Biochemist: The target is a helicase-associated domain-containing protein from an unclassified Cryobacterium, possibly just one domain of it: MTFPVPHAVRAGKMLMTEPTALSTLHAEYARLCRLGPDGLTADQTLSLTYFLREQQLRDAQPGDAQIPDAITRWFQNVFALEDFIARLNRMPRENRRVPAGTIPVEEKALTSFVRAQRRAFAGARLCTYQERRLAAIGGFSFHPRDDVWTSHLREYRAFITENGRVPRLRSHDDNEHALAAWAAKQRMAYRRGRLSRERVLDLSGSGFWTWGR

The starting design is a 64-residue minibinder: SDDDDDDDNDPEMKKFLKRFINHLIAAAEKKGIDVSPIKQEFETKKLSNKELKEMIFKLHKLLL

This is the structural model for those sequences.
Amino acid sequence: MTFPVPHAVRAGKMLMTEPTALSTLHAEYARLCRLGPDGLTADQTLSLTYFLREQQLRDAQPGDAQIPDAITRWFQNVFALEDFIARLNRMPRENRRVPAGTIPVEEKALTSFVRAQRRAFAGARLCTYQERRLAAIGGFSFHPRDDVWTSHLREYRAFITENGRVPRLRSHDDNEHALAAWAAKQRMAYRRGRLSRERVLDLSGSGFWTWGR
Amino acid sequence: SDDDDDDDNDPEMKKFLKRFINHLIAAAEKKGIDVSPIKQEFETKKLSNKELKEMIFKLHKLLL
Repeated sequence: MTFPVPHAVRAGKMLMTEPTALSTLHAEYARLCRLGPDGLTADQTLSLTYFLREQQLRDAQPGDAQIPDAITRWFQNVFALEDFIARLNRMPRENRRVPAGTIPVEEKALTSFVRAQRRAFAGARLCTYQERRLAAIGGFSFHPRDDVWTSHLREYRAFITENGRVPRLRSHDDNEHALAAWAAKQRMAYRRGRLSRERVLDLSGSGFWTWGR
Repeated sequence: SDDDDDDDNDPEMKKFLKRFINHLIAAAEKKGIDVSPIKQEFETKKLSNKELKEMIFKLHKLLL
């Protein structure tokens, strides 16, 4: 009887045979290169330049001299953010009401990078490759508040479907109470004119929703 | 990964890189940028895929 020989599980950090978002992105751009598209748009041209730079950086040998430029610096920040998330299983923290100096300088720099990318996305200043490359980072979102909001709406609708009634604020069930509190918060935001038109329409489309509660 | 080391001899990649360089040269000329030294090098030398990628990065820098 033979027993398995342990191998270094650190090799490659590959998860599974299933494609990752990153490997899917790279395969798509590799296919684009092989097809040789004619009539590239300005966005496609810039995106391919970013893709080719990432391939160069991944192929770099130890000791290769790299002259820093904006694209290389952008990828250095992306790689550092990925390393941070892989080590700590969370996004970098923003400056909050915490004692001075409790957030390491490296983490503050990553927070600044993340904020800058979200601003650039909102201003349409990222090329398609940059958008998809950032979206492939586990835990990253361009719209963390919108993702949370949409999740709450889904849970609210699911509660109504399962129970045939709206969640009650005075419920002893913590989850039901949280959903009812969330709903009250949306009504308050609506009365103050701070709820987006899209969110108003989404809530109004829920069968049990009223704005007068 | 070791698969990337074989890229330098890939003829399909070379075909794409040459077409991409022609695209960038055309874009630079449309903006009035002098790319004559790069264009002459591209037309007269046999370049590896690594060298073609370096040329793409030079052209991109000029287009900024």

Structural biologist: Every structure and outcome here comes from computation, and no affinity has been measured.

Biochemist: The first mutant is L64Q. The binder's L64 sits in a loop at the C terminus, with no stable contact to the target. What happens?

Structural biologist: Predicted binding is improved, and this becomes the working design. Q64 makes no lasting contact either, though the binder's F16 picks up the target's L52. A polar side chain may suit an exposed chain end better, but the contacts offer no clear explanation.

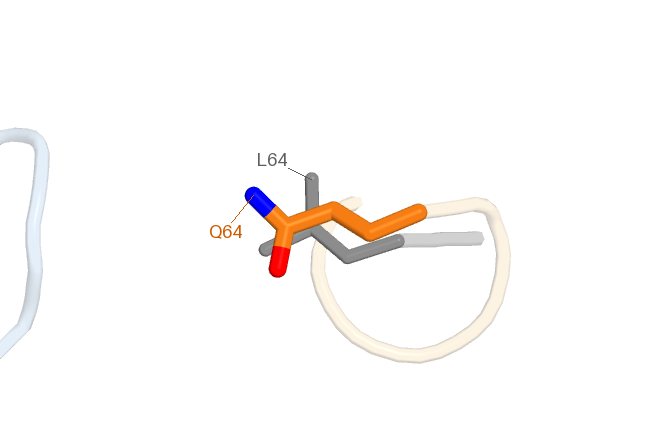
L64Q, with no target residue near enough to draw; close-ups show the old side chain in gray, the new in orange and target residues in blue. The close-ups each come from a single predicted structure, whose polar contacts are dashed; a bond that most other predictions lack is treated as absent in the text.

Biochemist: In the binder's helix 1, F20 rests against the target's L40, T45, L48 and L52. What does F20M do?

Structural biologist: It is predicted to impair binding, so F20 stays. Methionine reaches the same target residues except L40. Among other shifts, the binder's H23 loses its hydrogen bond to the target's T45, and F16 loses L52. A thin, flexible chain probably fills this leucine-rich patch less well than a flat ring.

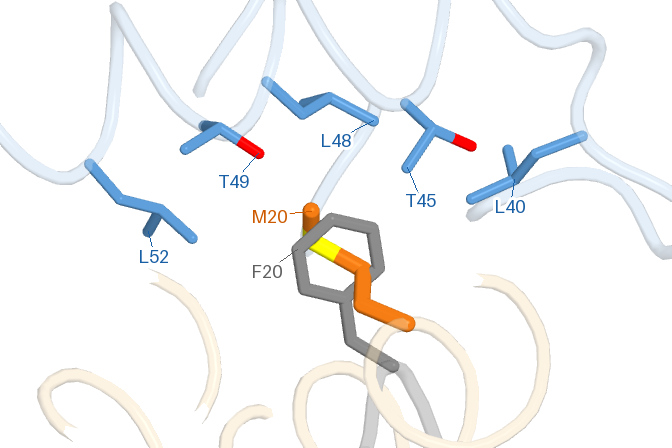
F20M with the target's L40, T45, L48, T49 and L52.

Biochemist: F57, in the binder's helix 3, lies against the target's T49, L52 and R53. How does F57W fare?

Structural biologist: Predicted binding is greatly reduced, and we keep phenylalanine. The mutant has no reliable placement on the target, so there are no new contacts to interpret. Tryptophan's larger double ring may not fit against this target helix.

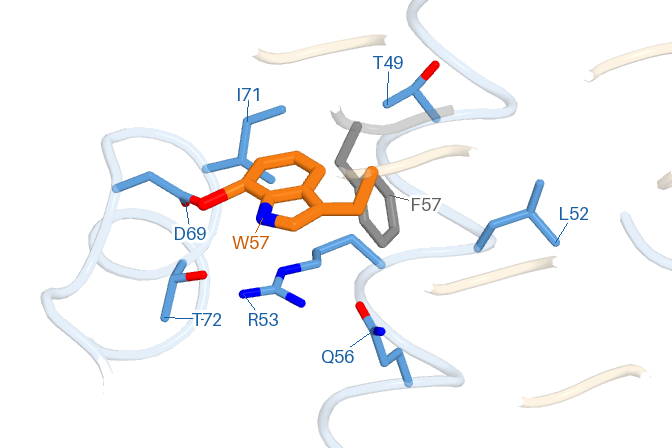
F57W amid target residues including T49, L52, R53 and Q56.

Biochemist: What about A27L? The binder's A27 is in helix 1 and has no consistent contact with the target.

Structural biologist: That replacement is predicted to improve binding, and it joins L64Q in the working design. L27 just brushes the target's T45, while the binder's F16 loses its contact with L52. Leucine might add a little nonpolar cover at the interface edge, though so light a touch is thin evidence.

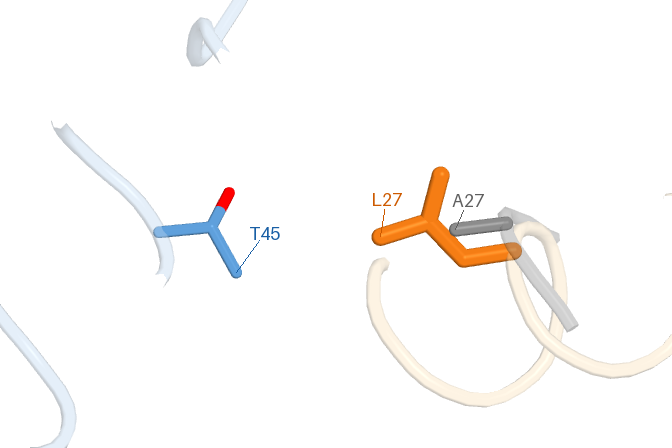
A27L beside the target's T45.

Biochemist: Suppose the binder's F20, on the target's L40, T45, L48 and L52, becomes another ring, as in F20H.

Structural biologist: Predicted binding drops sharply, and the mutant is set aside. No trustworthy bound arrangement emerges. Histidine is smaller and more polar, and burying its nitrogens among leucines would likely leave them short of hydrogen-bond partners.

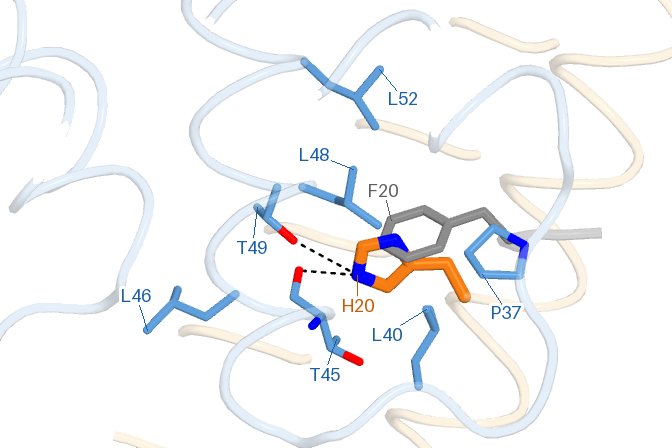
F20H with nearby target residues, including L40, T45, L48 and L52.

Biochemist: One helical turn earlier, the binder's F16 contacts the target's C33, G36, P37 and L48. Does F16L change anything?

Structural biologist: It is predicted to impair binding severely, so F16 remains. Where this mutant would sit is uncertain. Leucine is still hydrophobic, but it may lack the reach and broad face needed to span the target's loop at P37 and its helix at L48.

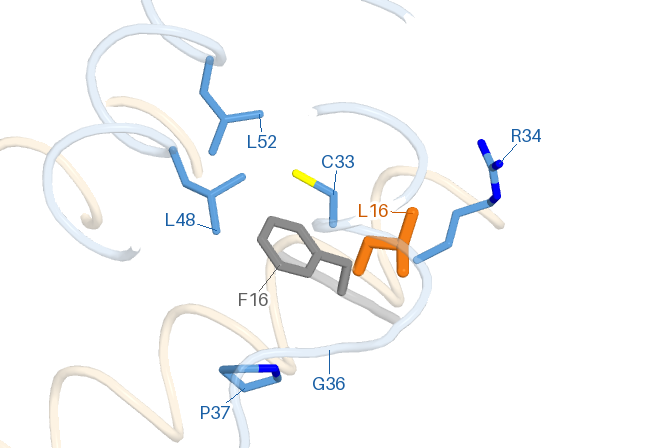
F16L near target residues including C33, G36, P37 and L48.

Biochemist: And the same exchange at the binder's position 20? F20L puts leucine where the ring meets the target's L40, T45, L48 and L52.

Structural biologist: Predicted binding is much reduced, with no dependable model of the complex, and the working design stands. Hydrophobicity alone seems insufficient. A shorter, branched side chain probably cannot cover the same surface.

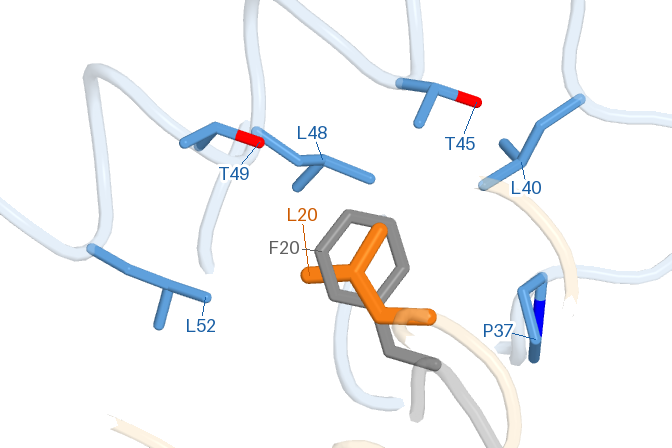
F20L facing target residues including L40, T45, L48 and L52.

Biochemist: The binder's H60, in helix 3, packs against the target's T49 and I71. What comes of H60G?

Structural biologist: A large loss in predicted binding, so histidine is retained. The binder's position on the target becomes doubtful. Glycine removes the side chain that made those contacts, and its backbone flexibility may also weaken the helix.

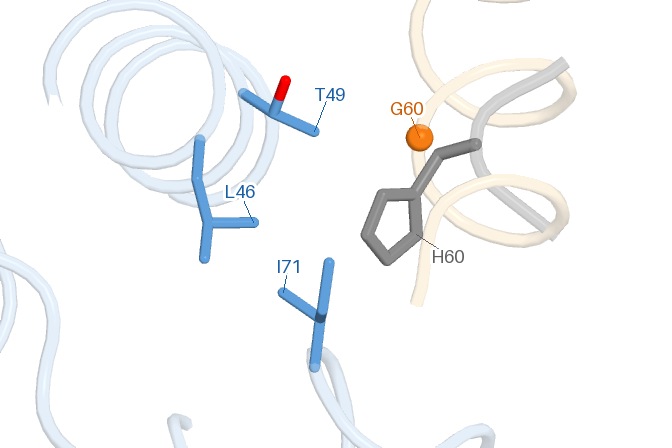
H60G with the target's L46, T49 and I71.

Biochemist: In the binder's helix 1, H23 touches the target's L40 and T45 and hydrogen-bonds to T45. How does H23N do?

Structural biologist: It is predicted to impair binding greatly and is not kept. No convincing bound structure results. Asparagine can form hydrogen bonds, but it is shorter and has no ring, so it may fail to reach T45 while also covering L40.

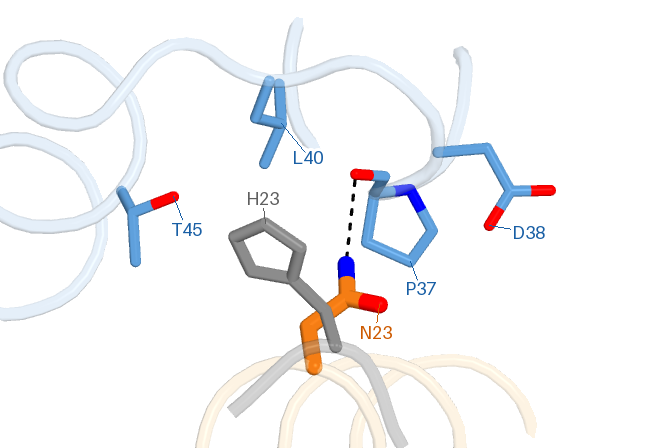
H23N with the target's P37, D38, L40 and T45.

Biochemist: F20W enlarges the binder's ring that lies on the target's L40, T45, L48 and L52. What is the outcome?

Structural biologist: Predicted binding falls steeply, and the complex cannot be modelled with confidence. F20 stays. Tryptophan is aromatic and largely nonpolar, so I suspect its bulk or shape is the obstacle.

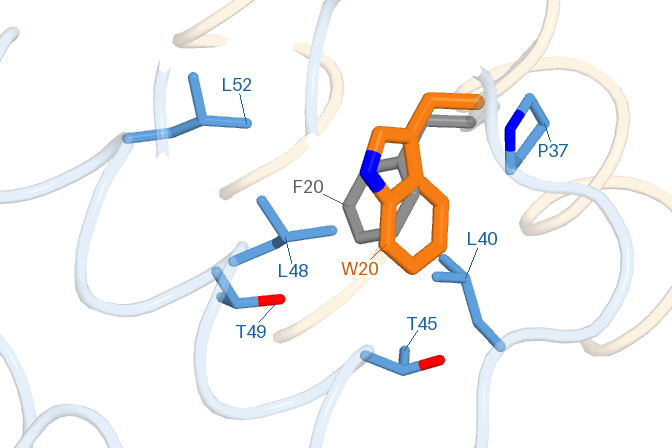
F20W among target residues including L40, T45, L48 and L52.

Biochemist: What about H23Y, replacing the binder's histidine that packs against the target's L40 and T45 and hydrogen-bonds to the latter?

Structural biologist: Predicted binding is heavily reduced, so we keep H23. Again no credible placement emerges. Tyrosine offers a ring and a polar group, but its hydroxyl lies much farther from the backbone. Together with the asparagine result, that suggests the site needs histidine's particular geometry.

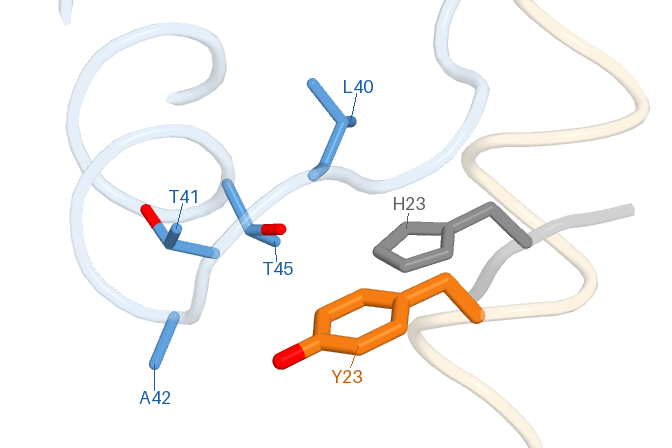
H23Y with the target's L40, T41, A42 and T45.

Biochemist: Its neighbor in the binder's helix 1, L24, only grazes the target's T45. What does L24M give?

Structural biologist: Predicted binding is essentially unchanged, and the working design keeps leucine. M24 lightly touches the target's T49 instead. Trading one marginal contact for another, with a nonpolar residue of similar size, apparently matters little.

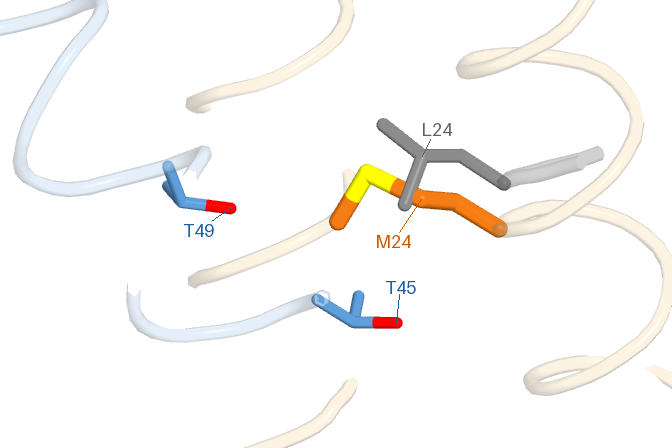
L24M near the target's T45 and T49.

Biochemist: F20A leaves only a methyl group where the binder's ring contacts the target's L40, T45, L48 and L52. And the result?

Structural biologist: It is predicted to impair binding badly, with no well-defined complex, and is dropped. Alanine suits helices, so the likelier cause is the gap left over the target's hydrophobic patch.

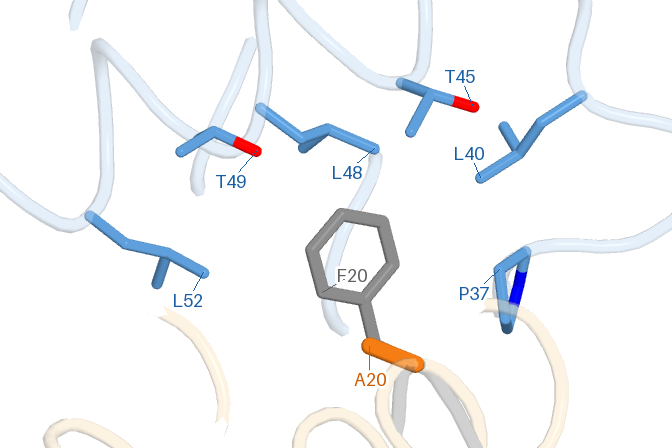
F20A laid onto the earlier design's pose, with target residues including L40, T45, L48 and L52.

Biochemist: L24R puts a charge where the binder's leucine skims the target's T45. How does that go?

Structural biologist: Predicted binding is reduced, so L24 stays. R24 does pack against T45, and the binder's M13 gains the target's C33. However, the binder's H23 loses its hydrogen bond to T45, and F20 loses the target's L52. Since methionine is tolerated, arginine's charge or greater length may be disturbing its neighbors.

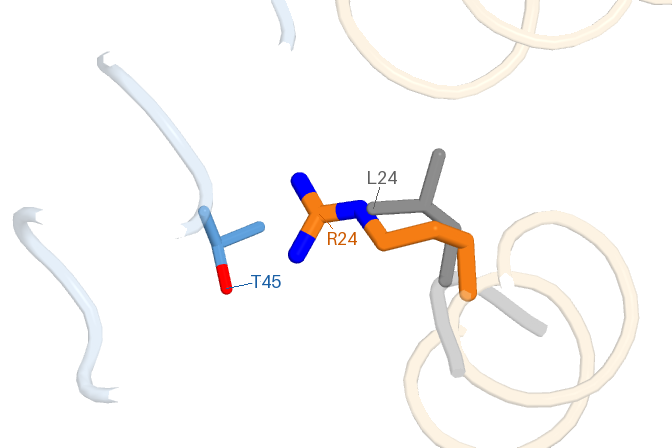
L24R beside the target's T45.

Biochemist: K61, in the binder's helix 3, has no persistent target contact. What happens when K61E reverses its charge?

Structural biologist: Predicted binding is improved, and K61E enters the working design. E61 lies near the target's D69, a pairing of like charges that would ordinarily be unfavorable. Meanwhile the binder's F16 regains the target's L52 and loses G36. The benefit could be indirect, but these contacts do not account for it.

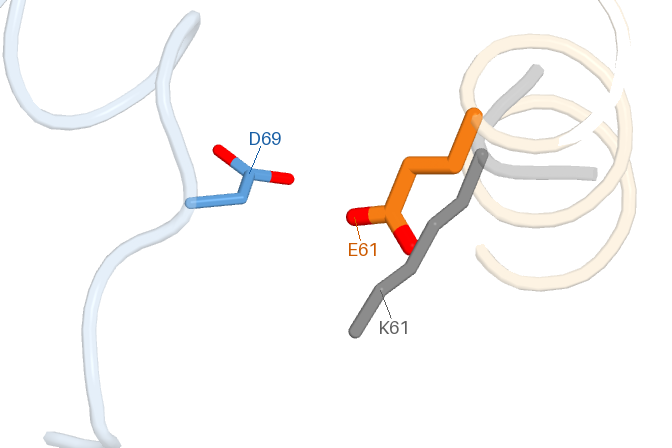
K61E near the target's D69.

Biochemist: With A27L and K61E now present, how does F20M fare? The binder's F20 still sits on the target's L40, T45, L48 and L52.

Structural biologist: Here it is predicted to impair binding greatly, more than before, and F20 is retained. Methionine again keeps T45, L48 and L52 but misses L40. The binder's L24 settles against the target's T45, while F16 loses L52. Both methionine mutants lose those same L40 and L52 contacts, which suggests that the ring covers more of the patch and may help seat F16.

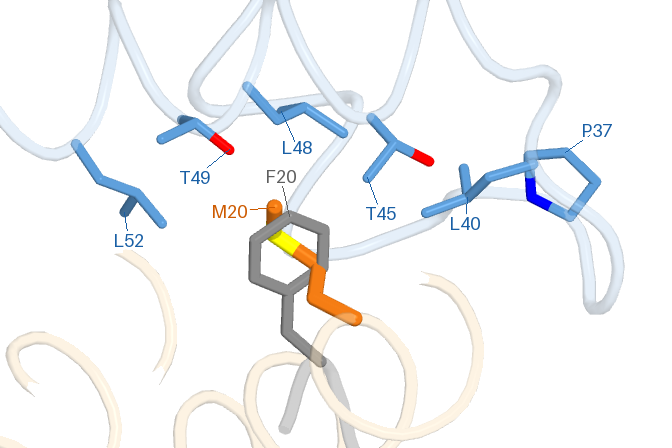
F20M with surrounding target residues, including L40, T45, L48 and L52.

Biochemist: And H60G in this working design, where the binder's H60 still contacts the target's T49 and I71?

Structural biologist: Predicted binding is again greatly reduced, so H60 stays. This time a bound arrangement can be read, with G60 only faintly touching the target's L46, T49 and I71. The binder's L24 and L27 pack against the target's T45, and H23 hydrogen-bonds to the backbone of L40. But the binder's F16, L17 and F20 lose the target's L48, L52 and L40, respectively. Removing the histidine seems to let the binder shift, loosening hydrophobic packing even on its other contacting helix.

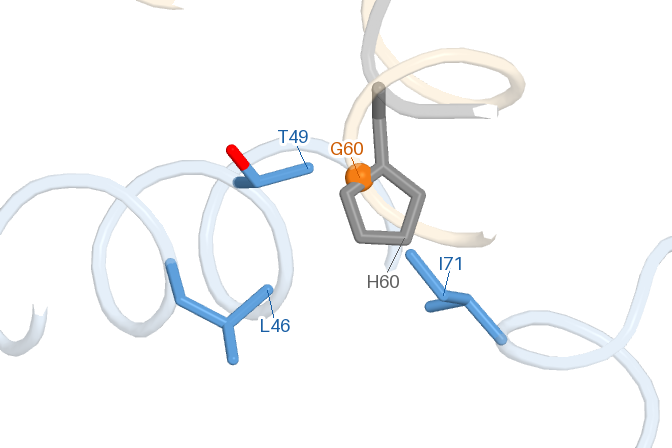
H60G alongside the target's L46, T49 and I71.

Biochemist: Which design comes out best overall?

Structural biologist: The one carrying A27L, K61E and L64Q. Its predicted binding is greatly improved over the start, and its interface is modelled with confidence. Its sequence is: SDDDDDDDNDPEMKKFLKRFINHLIALAEKKGIDVSPIKQEFETKKLSNKELKEMIFKLHELLQ

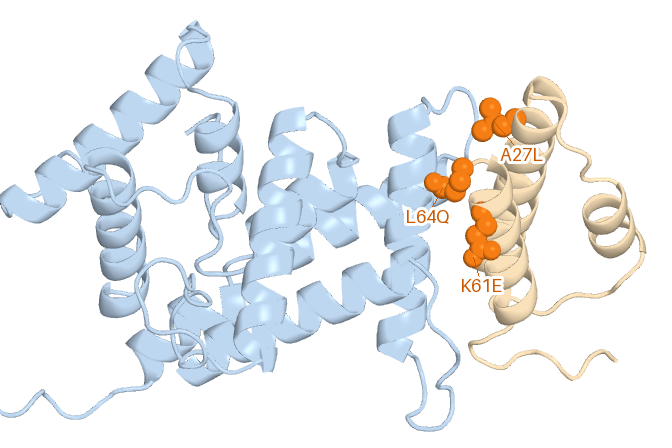
The whole final complex, with the target in pale blue, the binder in pale orange and side chains that differ from the start as orange spheres.

Biochemist: So what does this target want from a binder?

Structural biologist: The predictions favor phenylalanines on its largely hydrophobic surface: the binder's F16 on the target's C33, L48 and L52, F20 on L40, T45, L48 and L52, and F57 on T49, L52 and R53. They also favor two binder histidines, H23 covering the target's P37 and L40 while hydrogen-bonding to T45, and H60 resting on T49 and I71.

Around these, the binder's L17 packs against the target's L52, R19 touches P37 and forms a salt bridge with D38, and E54 hydrogen-bonds to Q56. None of those binder positions is varied here, so their importance is untested.

Biochemist: And what should a designer avoid?

Structural biologist: The predictions disfavor smaller, more flexible, more polar or bulkier substitutes for the binder's F20, along with leucine at 16, tryptophan at 57, asparagine or tyrosine at 23, and glycine at 60. Position 24 accepts leucine or methionine, while arginine is disfavored. The predicted gains all come from positions that start without stable target contacts, so the results favor preserving the aromatic side chains at the interface and exploring around its edges.